# Mutations in a minibinder against a Myxococcota esterase

The target is an esterase from Myxococcota.

Target sequence: MEQQTSAKTHVIYLLGPYRIPGFHGERNVRVYLPDEGARDGRPSPVLFLFDGQNVFHDDPSYSGGWHLHEAVRDLADRGLEAPVLVGIDHGGPERLTELSPFQGDGSEGKLDGLLGWLTSEIVPAVQERFAVRRDPASTAIGGASMGGLAALYAHWRCPGVFGAALCMSPSLWFAERKIFDVLASLAVPTSSRLYVDAGAQEDGGSVLRDAARLVEQLRQQGYREDNLLFCLDEDGTHSEDAWRRRAPGALQFLFTGAAREPQDGVGAPEGSQQAA

Starting binder: SIKSVPIEQLKTIKTKDDVKSKTFYLNLKKGESDEVSFKNGDLEMTVEVYFDEDEIVYVYVYDSDGNEIDSVKFNVKGLEGLVLLLIDAIDVN

Predicted complex (target, then binder):
């Protein structure tokens, strides 16, 4: 056959709906396995992601998903370590409040409650139903914008569960940048791997400046190139298209290579040169 | 700068080498099967799904001539529920 239709099929499990105590409504959890057959019987790493509605395809939103299923499928097809993706749907109008570690006025946010549910109910449910690794070093939490802030916070608050974080365009400005004081007051996780990025075209460059400040603070706390990657996207906007574009490099940093486990990592890529 | 080609072009494709994407919700129980056909522009496909007694789900994708153009299988440890299939297809002319 010289010409024919070709197809690639992706399977996304919808777990739920769940009711979270103290939260409005119901929500699903979306699970994608990049390698439907167990690779040599080995369990996969796992990436939990806020904003599960945005993790995959554009359905139902026209403005677009991050298409992370495609990025991890490509890693798996190339024989590289690829995580199982676990998207946590947000509560619609309540999203900002649910992902906030604190309120805009400084009062307590709802993120600690969401993390309590995530770690006590969803993480174990995924570990029971799917062949995933259970150690913190193989378990990441991630998101973009407020989800990026939430992922950063979750890694610090739950380091015994999430040993890595994917923080795209994190909303570090939130609540007068209180996150910087919080991270300075908490113990640095003993096993940690962080990806942080920002687009230079976001909010007049303020997202990039805050991300650079975060990276500098992390380096003063002992992070180095083997466990911290900062990606500057010179043309990047605050958009799903930009996060989609940056995701393959982020996933490769977080999940491939020997540097993922020891603090003396090897070959961690320079984020700024890769972003340029 | 970093740029990528958006795959969501499938929903608004206007080129001769269109890539089409379609999402299906599957709610299968052990021992059940289902089949659905769809058209997306000039692209016609049939999707056949079978959930066997060993907790394996088989998915087969056929073109309009009945040729198998993709397949996948996955294991669900007694899982019952909703499954989302996302199929990216290219009609190579």
């Amino acid at each position: 056959m010289e010409q024919q239709t070709s197809a690639k099929t992706h399977v996304i499990y919808l777990l739920g709906p769940y009711r979270i105590p103290g939260f409005h409504g119901e929500r699903n959890v979306r699970v994608y396995l990049p390698d439907e057959g167990a690779r040599d019987g080995r369990p996969s790493p796992v990436l939990f992601l806020f904003d599960g509605q945005n993790v995959f395809h554009d359905d139902p939103s026209y403005s677009g998903g991050w298409h992370l299923h495609e990025a991890v499928r490509d890693l798996a097809d190339r024989g590289l370590e690829a995580p199982v993706l676990v998207g946590i749907d947000h509560g619609g109008p309540e999203r900002l409040t649910e992902l906030s570690p604190f309120q805009g006025d400084g009062s307590e946010g709802k993120l600690d409650g969401l993390l309590g549910w995530l770690t006590s109910e969803i993480v174990p449910a995924v570990q029971e139903r799917f062949a995933v690794r259970r150690d913190p070093a193989s378990t990441a939490i991630g998101g973009a914008s407020m989800g990026g802030l939430a992922a950063l916070y979750a890694h610090w608050r739950c380091p015994g569960v999430f040993g890595a974080a994917l923080c795209m365009s994190p909303s570090l400005w939130f609540a007068e940048r209180k996150i910087f004081d919080v991270l300075a007051s908490l113990a640095v996780p003993t096993s940690s791997r962080l990806y942080v990025d920002a687009g230079a075209q976001e909010d007049g460059g303020s997202v990039l400046r805050d991300a650079a400040r975060l990276v500098e603070q992390l380096r003063q706390q002992g992070y180095r190139e083997d466990n911290l990657l900062f990606c500057l996207d010179e043309d990047g906007t605050h958009s799903e298209d930009a996060w989609r574009r940056r995701a393959p490099g982020a996933l490769q940093f977080l999940f491939t290579g020997a540097a993922r486990e020891p603090q003396d990592g090897v070959g961690a890529p320079e984020g700024s040169q890769q972003a340029a | 700068s970093i740029k990528s080609v958006p795959i969501e072009q499938l929903k608004t494709i206007k080129t001769k080498d269109d890539v089409k994407s379609k999402t299906f919700y599957l709610n299968l129980k052990k021992g059940e099967s289902d089949e659905v056909s769809f058209k997306n522009g000039d692209l016609e496909m049939t999707v056949e799904v079978y959930f066997d007694e060993d907790e394996i789900v088989y998915v087969y994708v056929y073109d309009s001539d009945g040729n198998e153009i993709d397949s996948v299988k996955f294991n669900v440890k007694g899982l019952e529920g909703l499954v989302l299939l996302l199929i990216d297809a290219i009609d190579v002319n």

All structures and effects on binding described here are computed by a model rather than measured.

## S4K and L85Q

The mutant S4K/L85Q is predicted to impair binding relative to the starting design. Binder L85 lies in strand 7, which pairs with a target strand, and rests against target V11, while binder S4 has no lasting contact. The mutant cannot be placed reliably. Putting a polar amide beside the valine is a plausible cause, and the starting design remains the running best.

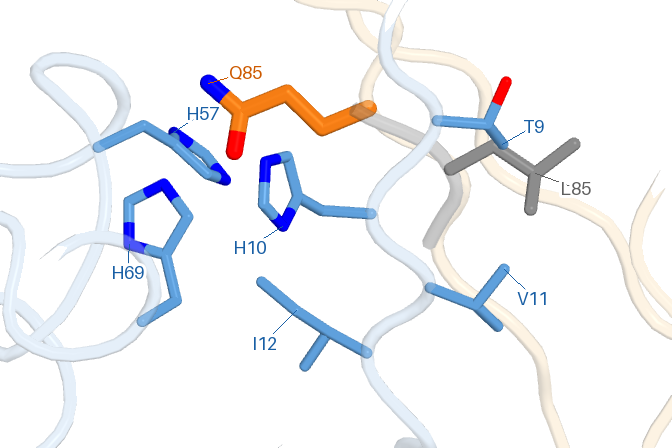
L85Q near target T9, H10, V11 and I12, with the old side chain gray, the new one orange and target residues blue. These views use one predicted model apiece and draw its polar contacts as dashes; the discussion ignores those that don't recur across predictions.

## V76I and L79F

With V76I and L79F, the modelled interface improves greatly. Both sit in the binder loop before strand 7. F79 keeps the leucine's contacts with target Y13 and R129 and adds target L15. I76 only grazes target Y13, and binder F74 stops packing on it. The broad aromatic ring probably covers this patch better, though the two mutations are not tested separately. Both are carried forward.

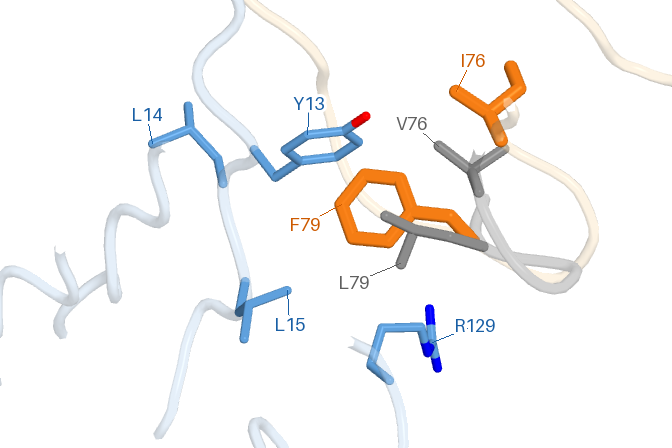
L79F and V76I with target Y13, L14, L15 and R129.

## E80V and D91S

Adding E80V and D91S is computed to be strongly unfavorable. Binder E80, in the loop, only brushes target R129, as D91 in strand 7 does target Q3 and Q4. Such faint contacts do not explain why the mutant lacks a credible binding pose. It is discarded.

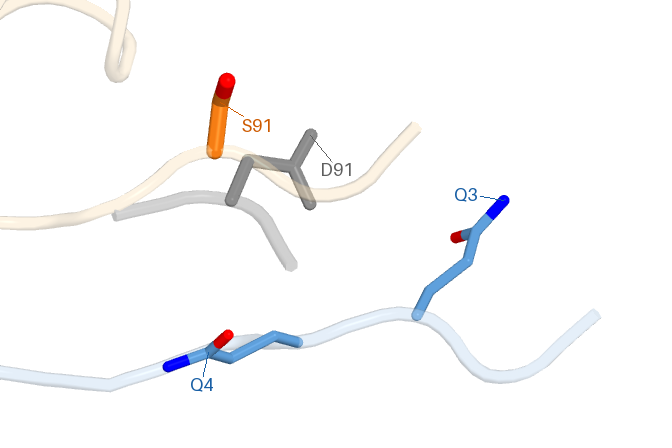
D91S beside target Q3 and Q4.

## F74Y and G78D

F74Y with G78D is expected to reduce affinity sharply. In the running best, F74 in binder strand 6 lies against target V11 and E36, and the backbone of loop residue G78 hydrogen-bonds to target R129. No dependable complex emerges for the mutant. The added hydroxyl may fit poorly, or the loop may need glycine's flexibility. Neither mutation is kept.

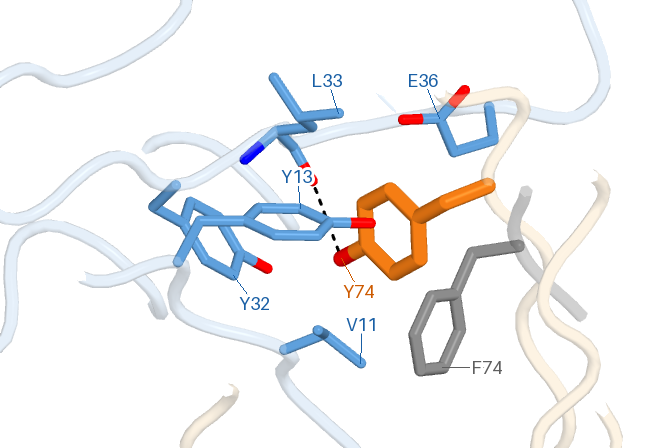
F74Y among target V11, Y13, Y32, L33 and E36.

## L43V, K77E and L82K

Together, L43V, K77E and L82K are predicted to improve binding. In binder strand 7, K82 keeps the backbone pairing with target L14 and trades the leucine's packing for a hydrogen bond to the backbone of target G16. Binder V43 still contacts target T5, E77 just reaches target R39, and F79 gains target F130. The new polar contacts may contribute, but the credit cannot be divided. This mutant becomes the running best.

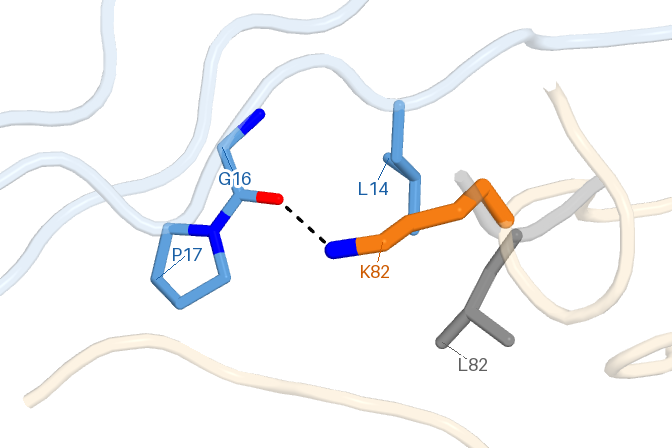
L82K with target L14, G16 and P17.

## I13L, S21N and F79S

On introducing I13L, S21N and F79S, the modelled interface deteriorates severely. Serine at binder position 79 keeps none of the ring's contacts with target Y13, L15, R129 and F130, and the binder shifts. That loss probably outweighs the new packing of binder N21 on target H57. Binder position 13 has no steady contact either way. The running best stands.

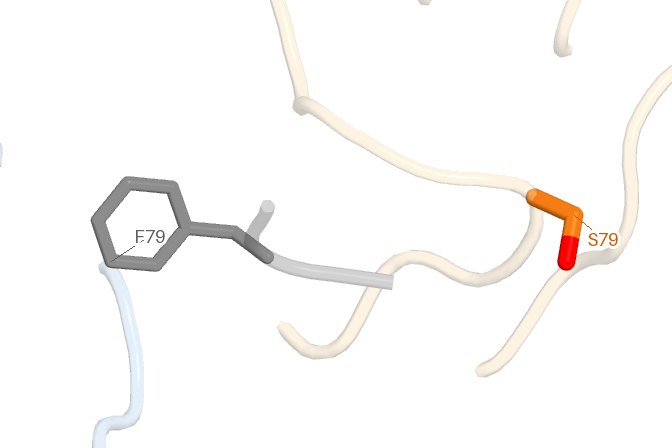
F79S, with the old binder laid onto the new pose and no target residue near enough to draw.

## F74V, L86Y and D91A

The combination of F74V, L86Y and D91A is expected to hurt considerably. In binder strand 7, Y86 reaches target F56, H57 and D58 but leaves target H69, and A91 cannot make the aspartate's hydrogen bond to target Q3. Binder V74 still meets target V11 and Y13. The pose moves, breaking contacts with target F130, G16 and H10, so the bulkier tyrosine may gain its partners at the expense of the overall fit. All three are dropped.

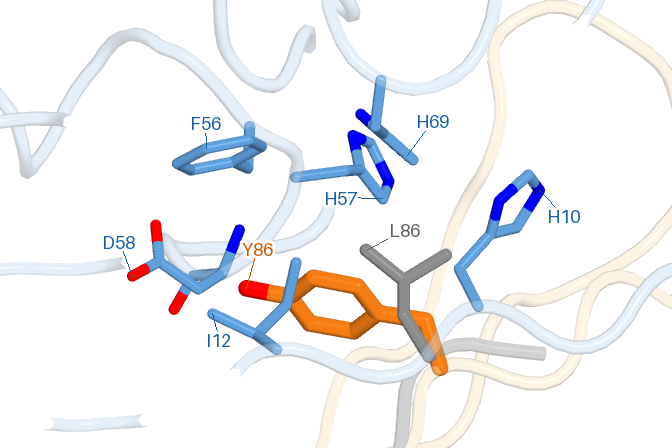
L86Y among target H10, I12, F56, H57, D58 and H69.

## D70K, K73R and D88Q

D70K, K73R and D88Q are computed to be highly unfavorable as a set. Binder D70, in strand 6, hydrogen-bonds to both the backbone and side chain of target T9. Lysine cannot accept those bonds, and they vanish as the binder moves. This likely costs more than binder Q88 gains by removing a negative charge near target E70. Binder position 73 loses only a marginal contact with target E36. The set is not retained.

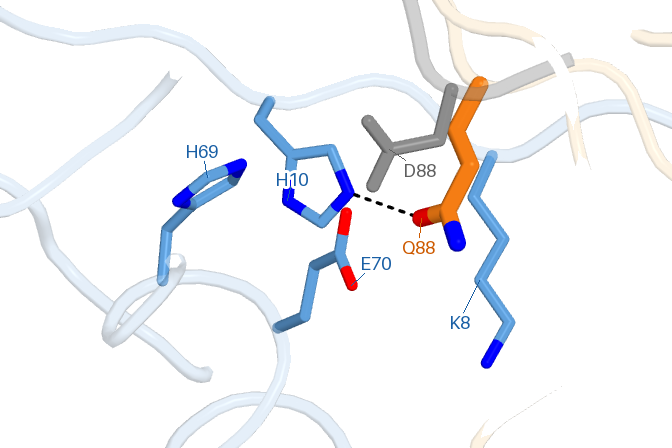
D88Q with target K8, H10, H69 and E70.

## I2V and V61K

The mutant I2V/V61K is predicted to impair binding greatly. Binder position 2 makes no steady contact. In strand 5, V61 only skims target A7 and T9, whereas K61 hydrogen-bonds to both. However, the pose changes: binder I69 and D70 come off target A7, and D70 loses its bond to the target T9 backbone. The long lysine appears to displace existing contacts, and the running best is unchanged.

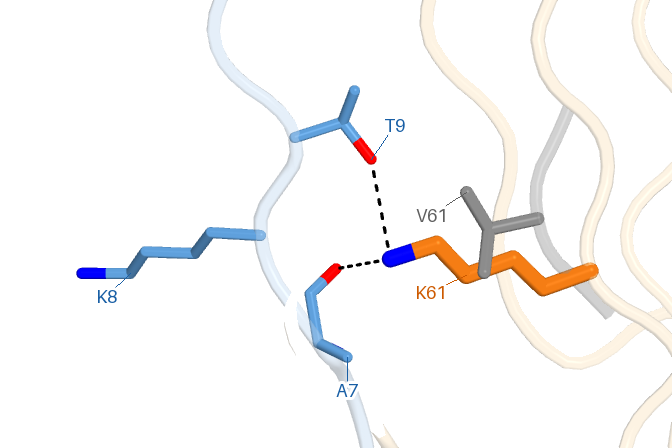
V61K beside target A7, K8 and T9.

## K11M and K73D

K11M plus K73D is expected to enhance affinity. Their own contacts do not explain this: binder position 11, in strand 1, never holds the target, and position 73 still only grazes target E36. The effect may be indirect, since the binder resettles with V72 against target V11 and E36, and L85 against target V11. Losses include the contacts of F79 with target F130 and of K82 with target G16. Both mutations join the running best.

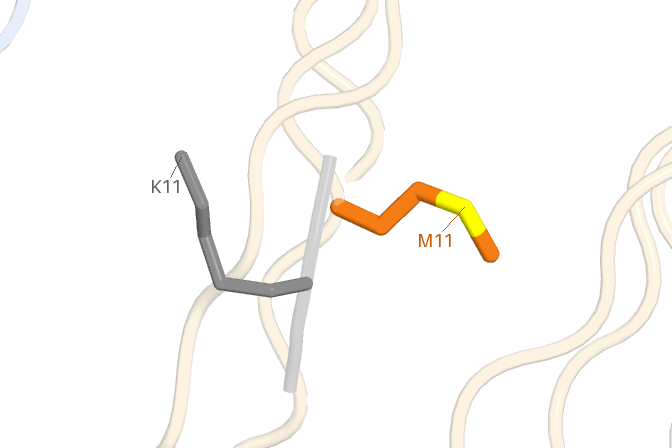
K11M, with the old binder overlaid on the new pose and no target residue within drawing range.

## D63T and I87E

With D63T and I87E, the modelled interface deteriorates markedly. Binder I87, in strand 7, packs against target T9, while glutamate hardly reaches target K8 or T9. Binder loop position 63 has no stable contact. Despite gains at binder L10 and D88, packing on target T5, V11 and H69 is lost, suggesting that a nonpolar residue at 87 helps seat the strand. The mutant is set aside.

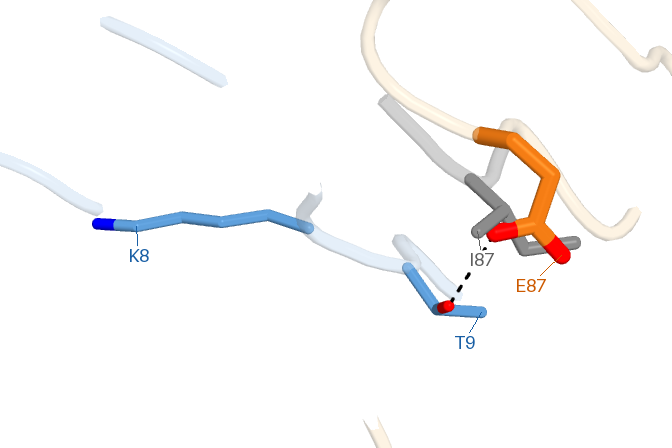
I87E next to target K8 and T9.

## V43F, A89D and N93F

The mutant carrying V43F, A89D and N93F is computed to be unfavorable. Binder F43 sits more firmly on target T5, and the terminal F93 gains packing and a backbone hydrogen bond with target Q4. Binder D89, like the alanine, makes only light contact. Lost packing elsewhere, including binder K82 on target L14 and L84 on target I12, may offset the gains. None is carried forward.

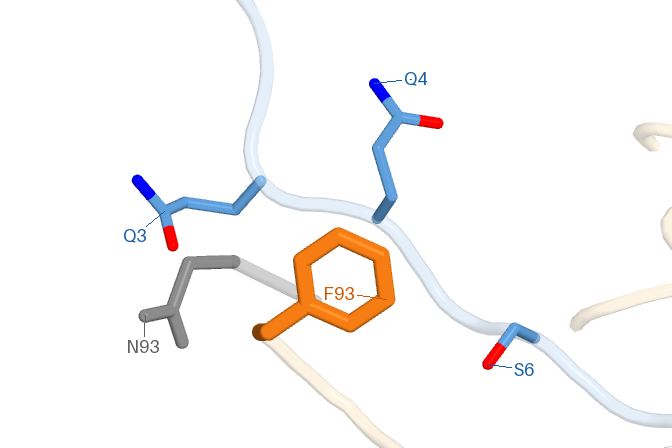
N93F with target Q3, Q4 and S6.

## F74M, L84F and L85K

Combining F74M, L84F and L85K is expected to reduce affinity substantially. The original binder residues cover a largely hydrophobic stretch of target V11, I12 and Y13, and the mutant yields no trustworthy pose. As with L85Q, a polar side chain facing target V11 is a likely problem, although neither mutant isolates it. The running best stays.

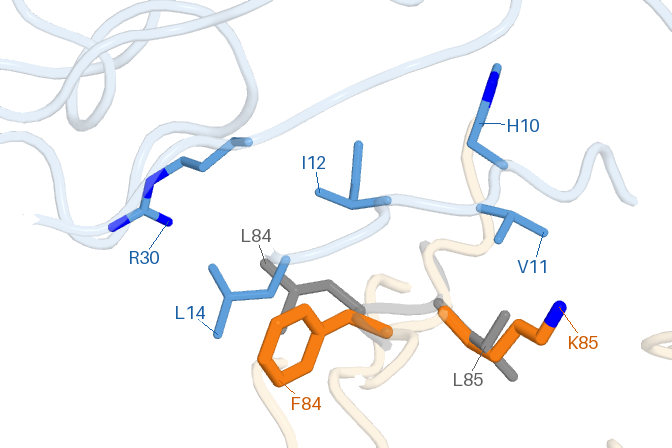
L84F and L85K near target H10, V11, I12, L14 and R30.

## G81A and D88V

G81A and D88V are predicted to impair binding heavily. Valine removes the like-charge pairing of binder D88 with target E70, but the backbone hydrogen bond to target K8 disappears too. In the binder loop, A81 loses glycine's faint contact with target L14. Strand pairing may matter more than charge relief, or the loop may resist alanine. Both are discarded.

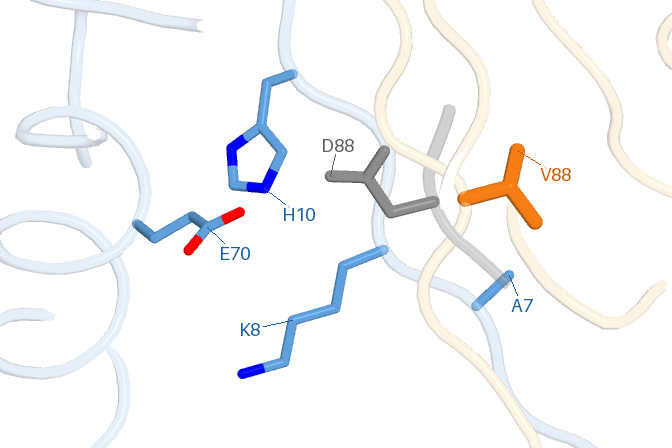
D88V among target A7, K8, H10 and E70.

## D70V, I76V and D91N

The mutant D70V/I76V/D91N is expected to hurt a great deal. Binder V70 still touches target A7 but loses the packing on target K8 and the hydrogen bonds to target T9, and nearby binder V72 comes away from target V11 and E36. Binder positions 76 and 91 remain peripheral. The parallel with D70K points to the missing carboxylate. These mutations are not kept.

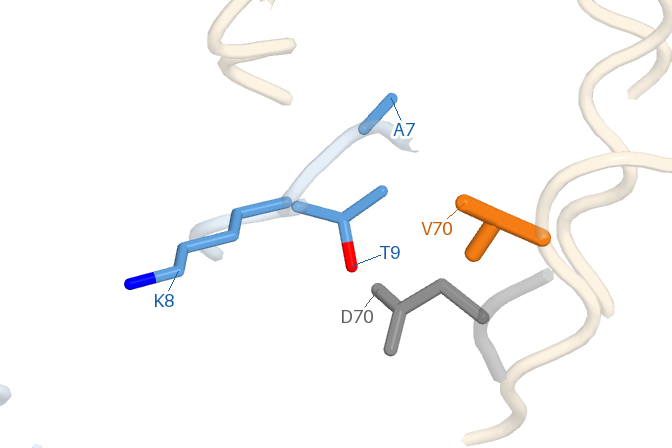
D70V beside target A7, K8 and T9.

## The resulting design

The best design overall carries K11M, L43V, K73D, V76I, K77E, L79F and L82K, which together are predicted to improve binding greatly over the start, with a confidently modelled interface.

Final binder: SIKSVPIEQLMTIKTKDDVKSKTFYLNLKKGESDEVSFKNGDVEMTVEVYFDEDEIVYVYVYDSDGNEIDSVDFNIEGFEGKVLLLIDAIDVN

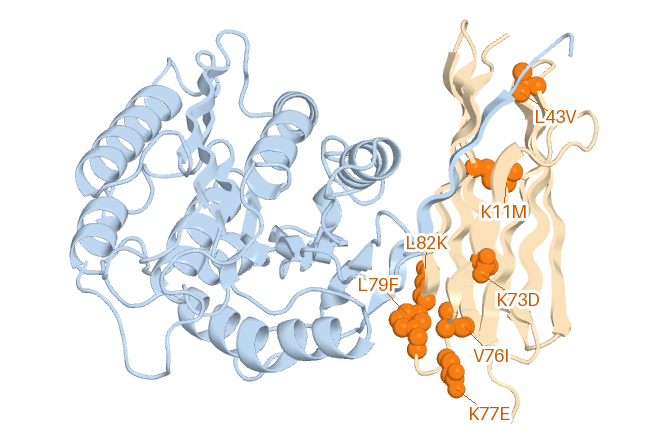
The final complex, with the target pale blue, the binder pale orange and side chains that differ from the start as orange spheres.

## What this target wants

The predictions favor a binder that pairs with the target's N-terminal strand. Binder positions 82, 84, 86, 88, 90 and 92 make backbone hydrogen bonds to target L14, I12, H10, K8, S6 and Q4, respectively. Nonpolar binder side chains cover this pairing: L84 and L86 on target I12, I87 on target T9, and V72, F74 and L85 around target V11. The favored designs also have an aromatic ring at binder position 79, against target Y13, L15 and R129, and an aspartate at 70 to accept hydrogen bonds from target T9. Binder position 82 tolerates lysine.

Since every mutant combines several changes, the cautions are inferences. In the binder, the predictions argue against polar residues at 79, 85 or 87, replacing D70, D88 or the loop glycines, and larger side chains at 61 or 86 that add local contacts while shifting the pose.